# Side-chain swaps in a nanobody against RusA

The target was the crossover junction endodeoxyribonuclease RusA.

Target sequence: MSIITAVLELPWTKPPMSMNDRMHWAQKAKLTKRIRAEAGILACRNRLPTGLDHVTVALVYRPRDRRRRDTDNLMPVLKALCDGLVDHGLVTDDTPQWMTKHMPRLDEPHKGTGGAMWLEVTWEVPEAADERQRPAQPAPAATALDTKDHR

Starting nanobody, numbered sequentially along the chain: DVQLVESGGGLVHPGGSLRLSCAASGRTFSSYHMGWFRQAPGKDREFVAAILRDGINKYYADSVQGRFTISRDNDKNSVYLQMNSLKPEDTAVYYCAAEKGTVVALYPEFYDYWGRGTQVTVSS

Predicted structure:
Amino acid sequence: MSIITAVLELPWTKPPMSMNDRMHWAQKAKLTKRIRAEAGILACRNRLPTGLDHVTVALVYRPRDRRRRDTDNLMPVLKALCDGLVDHGLVTDDTPQWMTKHMPRLDEPHKGTGGAMWLEVTWEVPEAADERQRPAQPAPAATALDTKDHR
Amino acid sequence: DVQLVESGGGLVHPGGSLRLSCAASGRTFSSYHMGWFRQAPGKDREFVAAILRDGINKYYADSVQGRFTISRDNDKNSVYLQMNSLKPEDTAVYYCAAEKGTVVALYPEFYDYWGRGTQVTVSS
């Protein structure tokens, strides 16, 4: 039995949404939808498999400083990301039969770096591995799309 | 693109230590996640350790946790694997690997760049 972990870097240096009163409910709904869609895009780009029997998901945030932060504030982000993984078809649903969601983790800040966020997605495969439970093969390359960021 | 060359392999008795080095050449080493993988004869290539491009986040296979340490030095464009308390089961060719994107660091198919490997043999 082999344990496979995918580490998906998220495009944020701090949570894109948190439990706070600065954002109108309609804005929160729009942002939730964007986070969900982003998870699906990341799953596809990183060739995460589909049709797995069970996965474990952990959202990790490494803040830029040691200010006190409540991990419960990350729950809306985690929920939206998991919905996006389900949209991808990673598992059938986000209920415990299919998905274990760990409480989001705060990692220690590292001086001289900004914040970072990522997902750890973990599943098991037999040692004579079933191809459907490995990350899918790359789609035909979308080549050289964003050259100005790589000057 | 990046080119990778491993070194530091050899023959060691059980309980011994080795330090593997991986020298990278090419553009923007600091943009790459780095990993060590190994392949024993007749077996699939397996994950050993990874260090993300931030130099902070590290992951280890359960079989080496507590015995092996991955590190990187961006000034020397190098990644290291310190291997302590070596066992016969650690005998394999060890490969350095690199990946740039928002990648699955812990699975070989997601690494685009590979070294040629260095042999580690743990034997009486």

All structures and effects on binding described here came from computation, and none was measured in an experiment.

## The middle of CDR3

The first round made the swap A105I in the binder's CDR3. Binding after A105I was predicted to be much stronger. The alanine had made no lasting contact, whereas the isoleucine packed against target A6, L48 and P135, and the binder settled into a new position. The larger hydrophobic side chain probably filled space that a methyl group could not reach. This design became the running best.

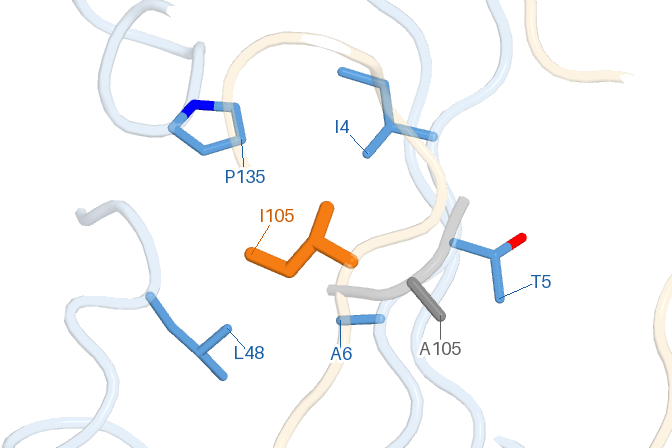
A105I near target T5, A6, L48 and P135, with the old binder laid onto the new pose, the old side chain gray, the new one orange and target residues blue. Each close-up shows one of several predicted models, with close polar atoms joined by dashes; the description keeps to bonds found in a majority of the models.

Following L106F and F110Y, made together in CDR3, predicted binding was enhanced. F106 kept the leucine's backbone hydrogen bond and packing with target T5, and its ring also reached V7. Y110 gave up the phenylalanine's contact with target P135, hydrogen-bonded to the backbone of R47 and packed against R47 and Q137. Binder I105 also gained target W123. Either swap could have supplied the benefit, and both entered the running best.

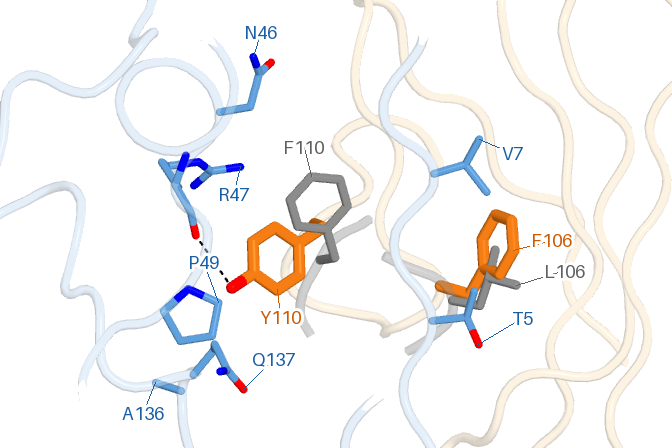
L106F and F110Y with target T5, V7, R47 and Q137.

The next round paired V103I with the reversal Y110F. These swaps greatly weakened predicted binding. V103 had rested against target L8, L42 and N46; isoleucine exchanged L42 for L48 as the binder moved. Without its hydroxyl, F110 lost the hydrogen bond and only grazed target R47 and R134. The extra carbon at 103 may have disturbed a close fit, but the two effects could not be separated.

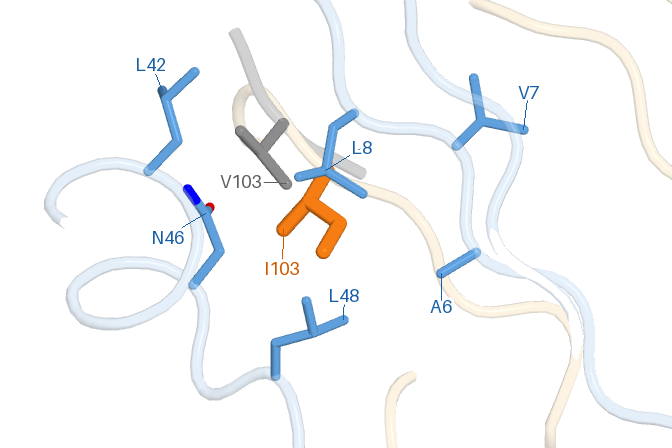
V103I among target L8, L42, N46 and L48.

Binding after V104R and I105A was predicted to be much weaker, and no reliable bound arrangement emerged. Binder V104 had shared a backbone hydrogen bond with target V7, while I105 had packed against A6, L48 and W123. The pair placed a long, charged side chain in this stretch and removed a hydrophobic anchor beside it. Either change might have been enough.

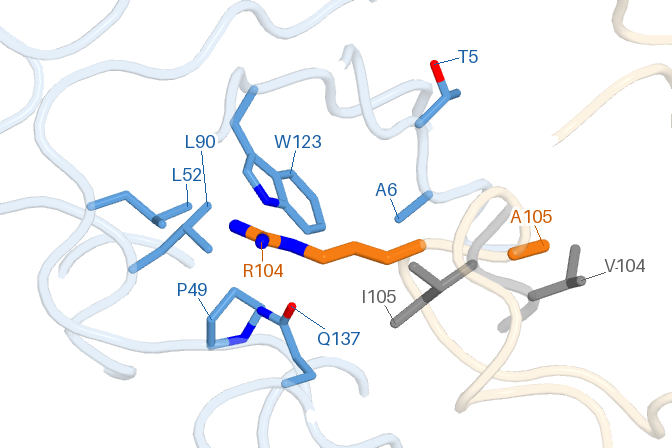
V104R and I105A laid onto the earlier design's pose, near target T5, A6 and W123.

Following V104F alone, predicted binding was again sharply reduced, and the binder could not be placed with confidence. Phenylalanine can make the same backbone hydrogen bond as valine, so the contact with target V7 did not by itself explain the loss. Valine's compact, branched shape suits an extended strand, and the ring may have been too bulky to let the two backbones meet.

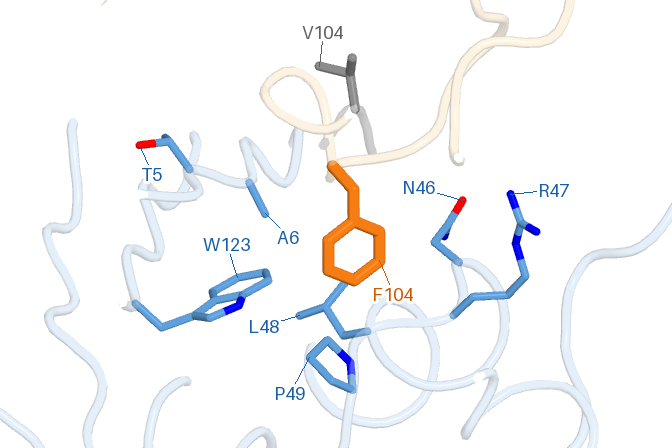
V104F laid onto the earlier design's pose, near target T5, A6, L48 and W123.

## The neighboring loops and the flanks of CDR3

In CDR2, Y59N weakened predicted binding to the target. The tyrosine had packed against target V7 and E120 and hydrogen-bonded to W118 and E120. Asparagine lost all of this and merely brushed T5. Although it can form hydrogen bonds, it was probably too short to reach the same partners, and it offered no ring for packing.

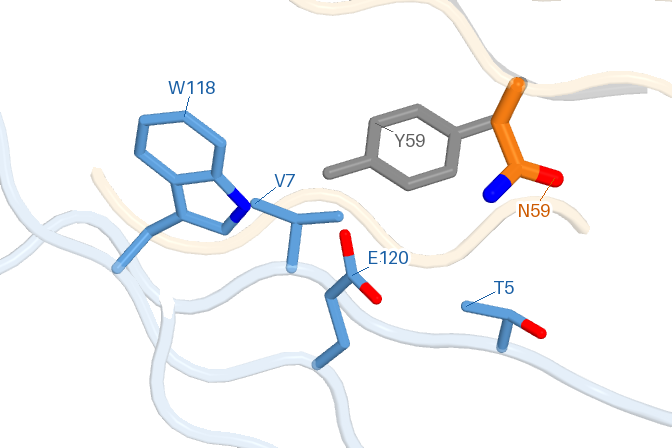
Y59N with target T5, V7, W118 and E120.

Binding after the CDR3 swaps K100G and T102R was predicted to be about the same. Neither lysine nor glycine at 100 made a steady contact. R102 retained the threonine's backbone hydrogen bond with target E9, and added a salt bridge to E38 and packing against L42. These additions brought no net gain, perhaps because the exposed salt bridge competed with water or because glycine loosened the loop. The running best was unchanged.

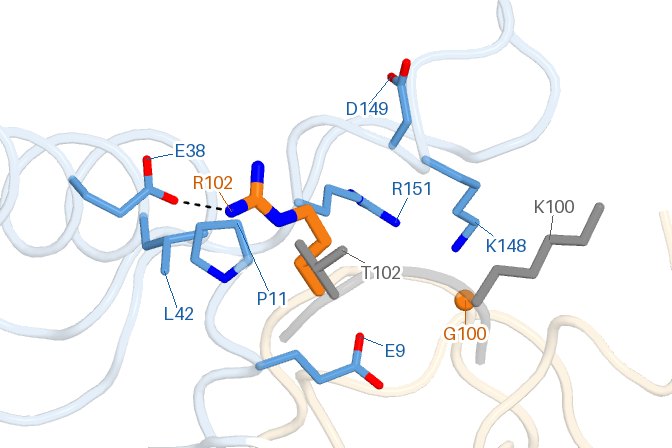
K100G and T102R with target E9, E38 and L42.

Following Y107G, also in CDR3, predicted binding was essentially unaltered. The tyrosine had packed against target I4, which glycine scarcely reached, and the binder adjusted its position. Since the whole ring could be removed at no clear cost, this contact appeared dispensable. The running best kept its tyrosine.

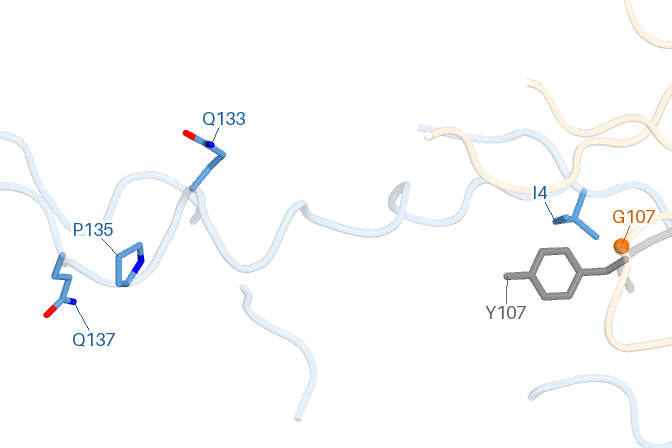
Y107G near target I4, Q133 and P135.

L52F in CDR2, combined with E109W in CDR3, greatly weakened predicted binding. F52 lay against target V7, as the leucine had. W109 traded the glutamate's salt bridge with target R134 for packing against R134 and P135. The binder moved, and its I105 lost target W123. The missing charge pair or the bulk of either ring could have been responsible.

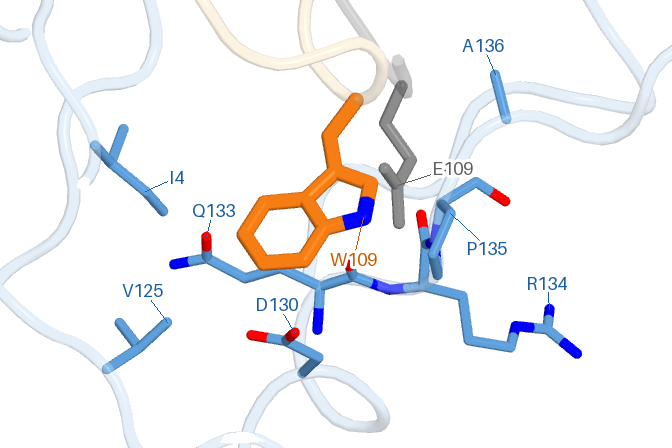
E109W near target R134, P135 and A136.

Binding after Y110P was predicted to be much weaker. Proline kept neither the tyrosine's hydrogen bond to target R47 nor its packing against R47 and Q137. The damage extended along CDR3, as the binder shifted and its I105 parted from target W123. Proline restricts the backbone and lacks an amide hydrogen, so a distorted loop may have mattered more than the missing tyrosine contacts.

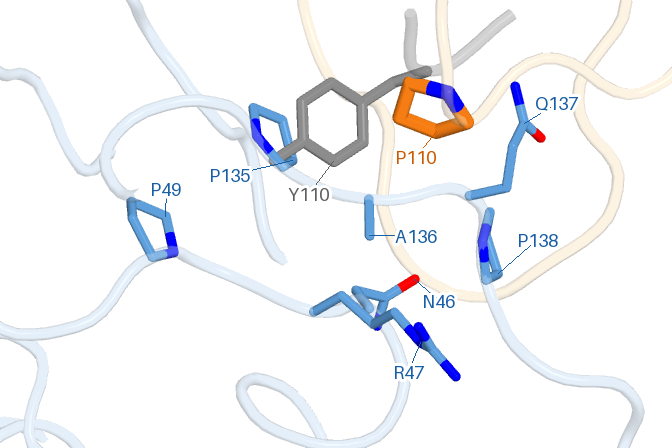
Y110P near target R47, P135 and Q137.

Following H33F in CDR1, together with Y107G, predicted binding was greatly reduced. The histidine had lightly touched target E9, whereas phenylalanine made no steady contact; G107 again only skimmed target I4. Because Y107G alone had been neutral, the comparison pointed to H33F, at least in this combination. So faint a contact hardly explained the loss. The histidine may have supported the neighboring loops, since the binder moved and its I105 again lost target W123.

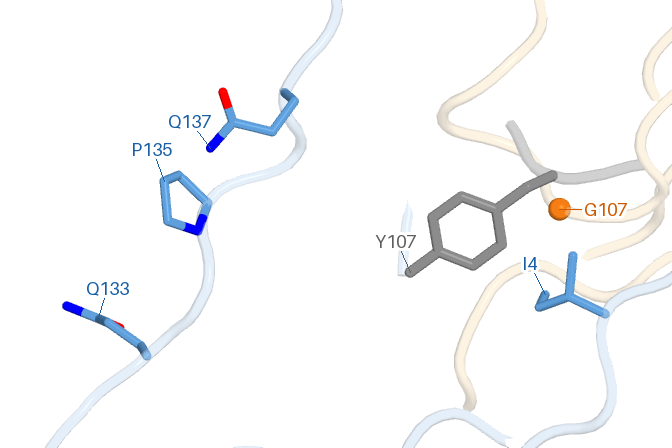
Y107G, in the variant also carrying H33F, near target I4, Q133 and P135.

## CDR2 and CDR3 around target V7, E9 and R47

The CDR2 swaps L52F and R53K greatly weakened predicted binding. F52 packed against target E9 as well as V7, but K53 made only glancing contact with E9, where arginine had formed a salt bridge. Lysine preserves the charge but lacks arginine's broad, flat hydrogen-bonding group. Binder H33 gained a hydrogen bond to E9, while I105 lost target W123. Crowding at 52 and the broken salt bridge were both plausible causes.

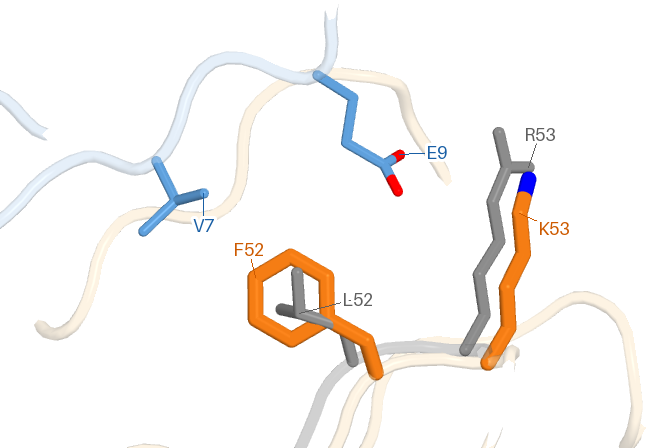
L52F and R53K with target V7 and E9.

Binding after K58T, in CDR2, was predicted to be about the same. Neither side chain made a lasting contact with the target, so the change in length and charge probably had little to act on. The swap was not carried forward.

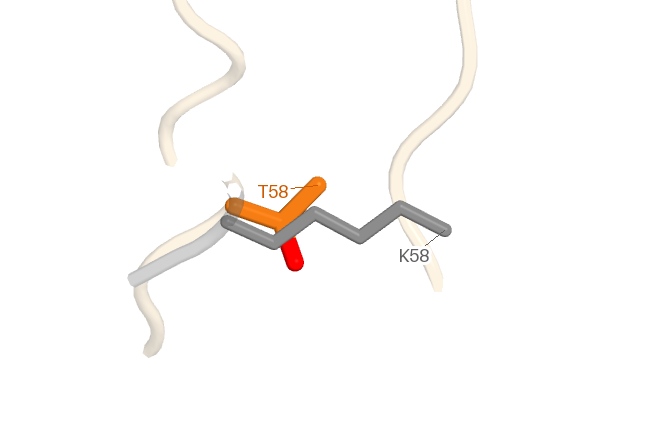
K58T, with no target residue close enough to be drawn.

Following E99K and T102R in CDR3, predicted binding was enhanced, and both swaps joined the running best. R102 again kept the backbone hydrogen bond with target E9 while reaching E38 and L42. K99 just touched target N46, where glutamate had made no steady contact. T102R had brought no gain alongside K100G, so the charge reversal at 99 may have helped, perhaps by altering the loop's shape or electrostatics. It was not tested alone.

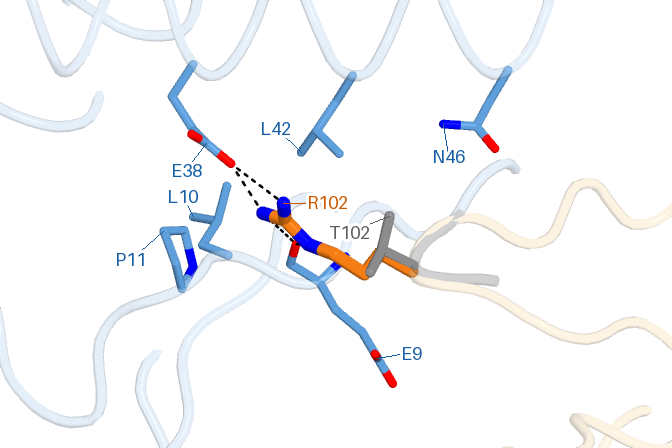
T102R with target E9, E38, L42 and N46.

Y110S left predicted binding to the target essentially unchanged. Serine lost the hydrogen bond to the backbone of target R47 and made no steady contact of its own, while the binder shifted and its Y107 gained target P135. The tyrosine was thus dispensable in this design, which supported the idea that proline had harmed the loop's backbone. Y110 remained in the running best.

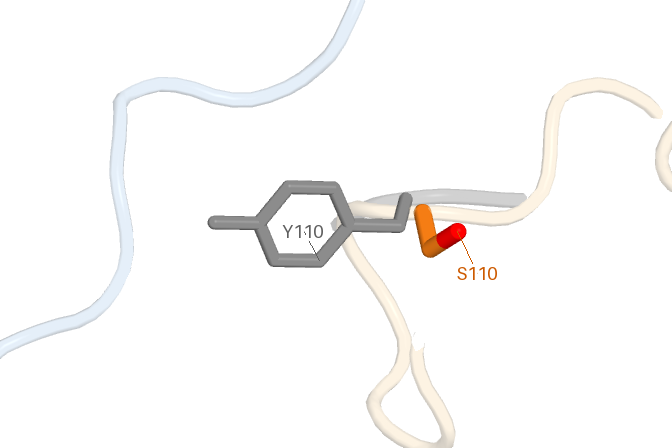
Y110S with the old binder laid onto the new pose and no target residue close enough to be drawn.

Binding after R102N was predicted to be about the same. Asparagine preserved the backbone hydrogen bond with target E9 but lost the salt bridge to E38 and the packing against L42. The arginine side chain therefore seemed to add little, which hinted again at a role for binder K99. The running best retained R102.

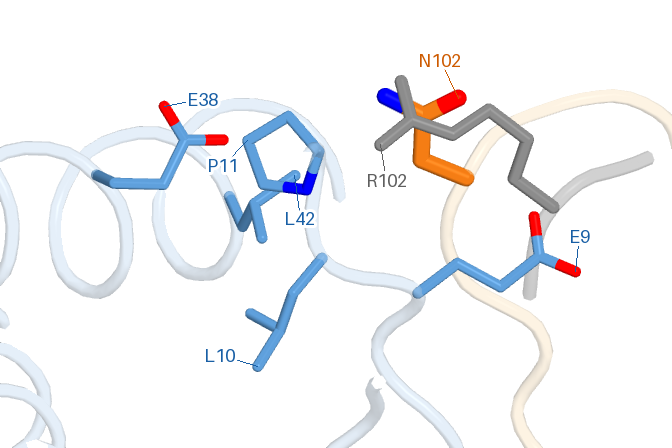
R102N with target E9, E38 and L42.

Following L52Y, predicted binding was reduced. The leucine had packed against target V7; tyrosine reached both V7 and E9, and binder N57 gained a hydrogen bond to target R62 as the binder moved. Despite these added contacts, the result matched the direction of both variants carrying F52. An aromatic ring here probably pushed the binder away from its preferred seating.

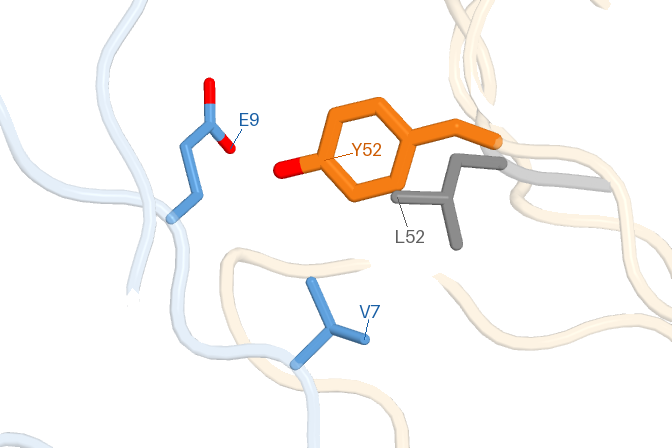
L52Y with target V7 and E9.

Y59F and V104L together greatly weakened predicted binding. F59 still packed against target V7 but lost the packing against E120 and the hydrogen bonds to W118 and E120. L104 kept the backbone hydrogen bond with V7, although neighboring I105 lost target W123. The blame could not be divided, but the result agreed with earlier losses on replacing either Y59 or V104.

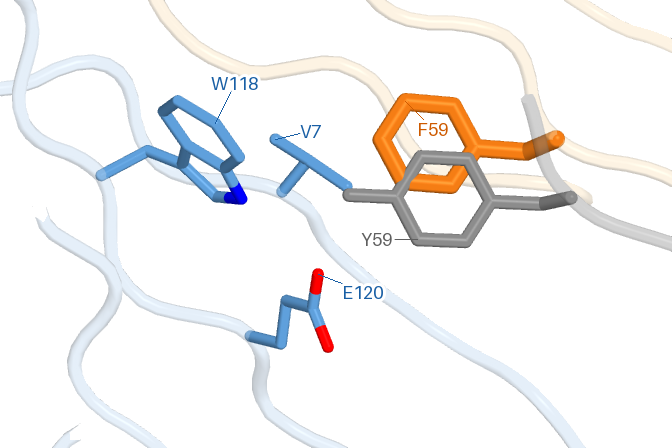
Y59F with target V7, W118 and E120.

## The interface as a whole

The best design overall carried E99K, T102R, A105I, L106F and F110Y, all in CDR3. It had a confidently modelled interface and was predicted to bind much more strongly than the starting nanobody.

Its sequence was: DVQLVESGGGLVHPGGSLRLSCAASGRTFSSYHMGWFRQAPGKDREFVAAILRDGINKYYADSVQGRFTISRDNDKNSVYLQMNSLKPEDTAVYYCAAKKGRVVIFYPEYYDYWGRGTQVTVSS

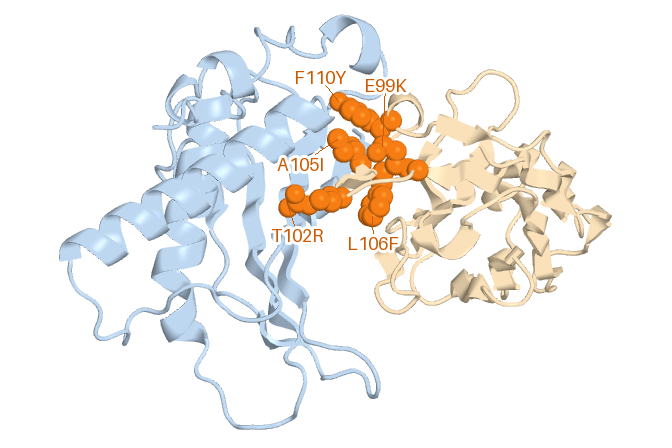
The whole final complex, with the target pale blue, the binder pale orange and the side chains that differ from the start as orange spheres.

The predictions favored a CDR3 lying along the target's strand, with backbone hydrogen bonds from binder positions 102, 104 and 106 to target E9, V7 and T5. Along this stretch they favored compact valines at 103 and 104 and a larger hydrophobic side chain at 105, where isoleucine met target A6, L48 and W123 and gave the clearest gain from a single swap. F106 and K99 belonged to favorable pairs, though neither was tested alone.

In CDR2, the predictions favored leucine at 52 against target V7 and tyrosine at 59, whose ring and hydroxyl together engaged V7, W118 and E120. Binder R53 and D54 formed salt bridges with target E9 and R62, though their separate contributions were not established. Binder positions 58, 102, 107 and 110 each tolerated a smaller residue.

The changes to avoid, according to the predictions, were aromatic rings at binder position 52, extra bulk at 104, loss of the tyrosine at 59, proline at 110 and probably phenylalanine at 33. Several of the largest predicted losses separated binder I105 from target W123, suggesting that this target favored a well-seated CDR3 over additional contacts around it.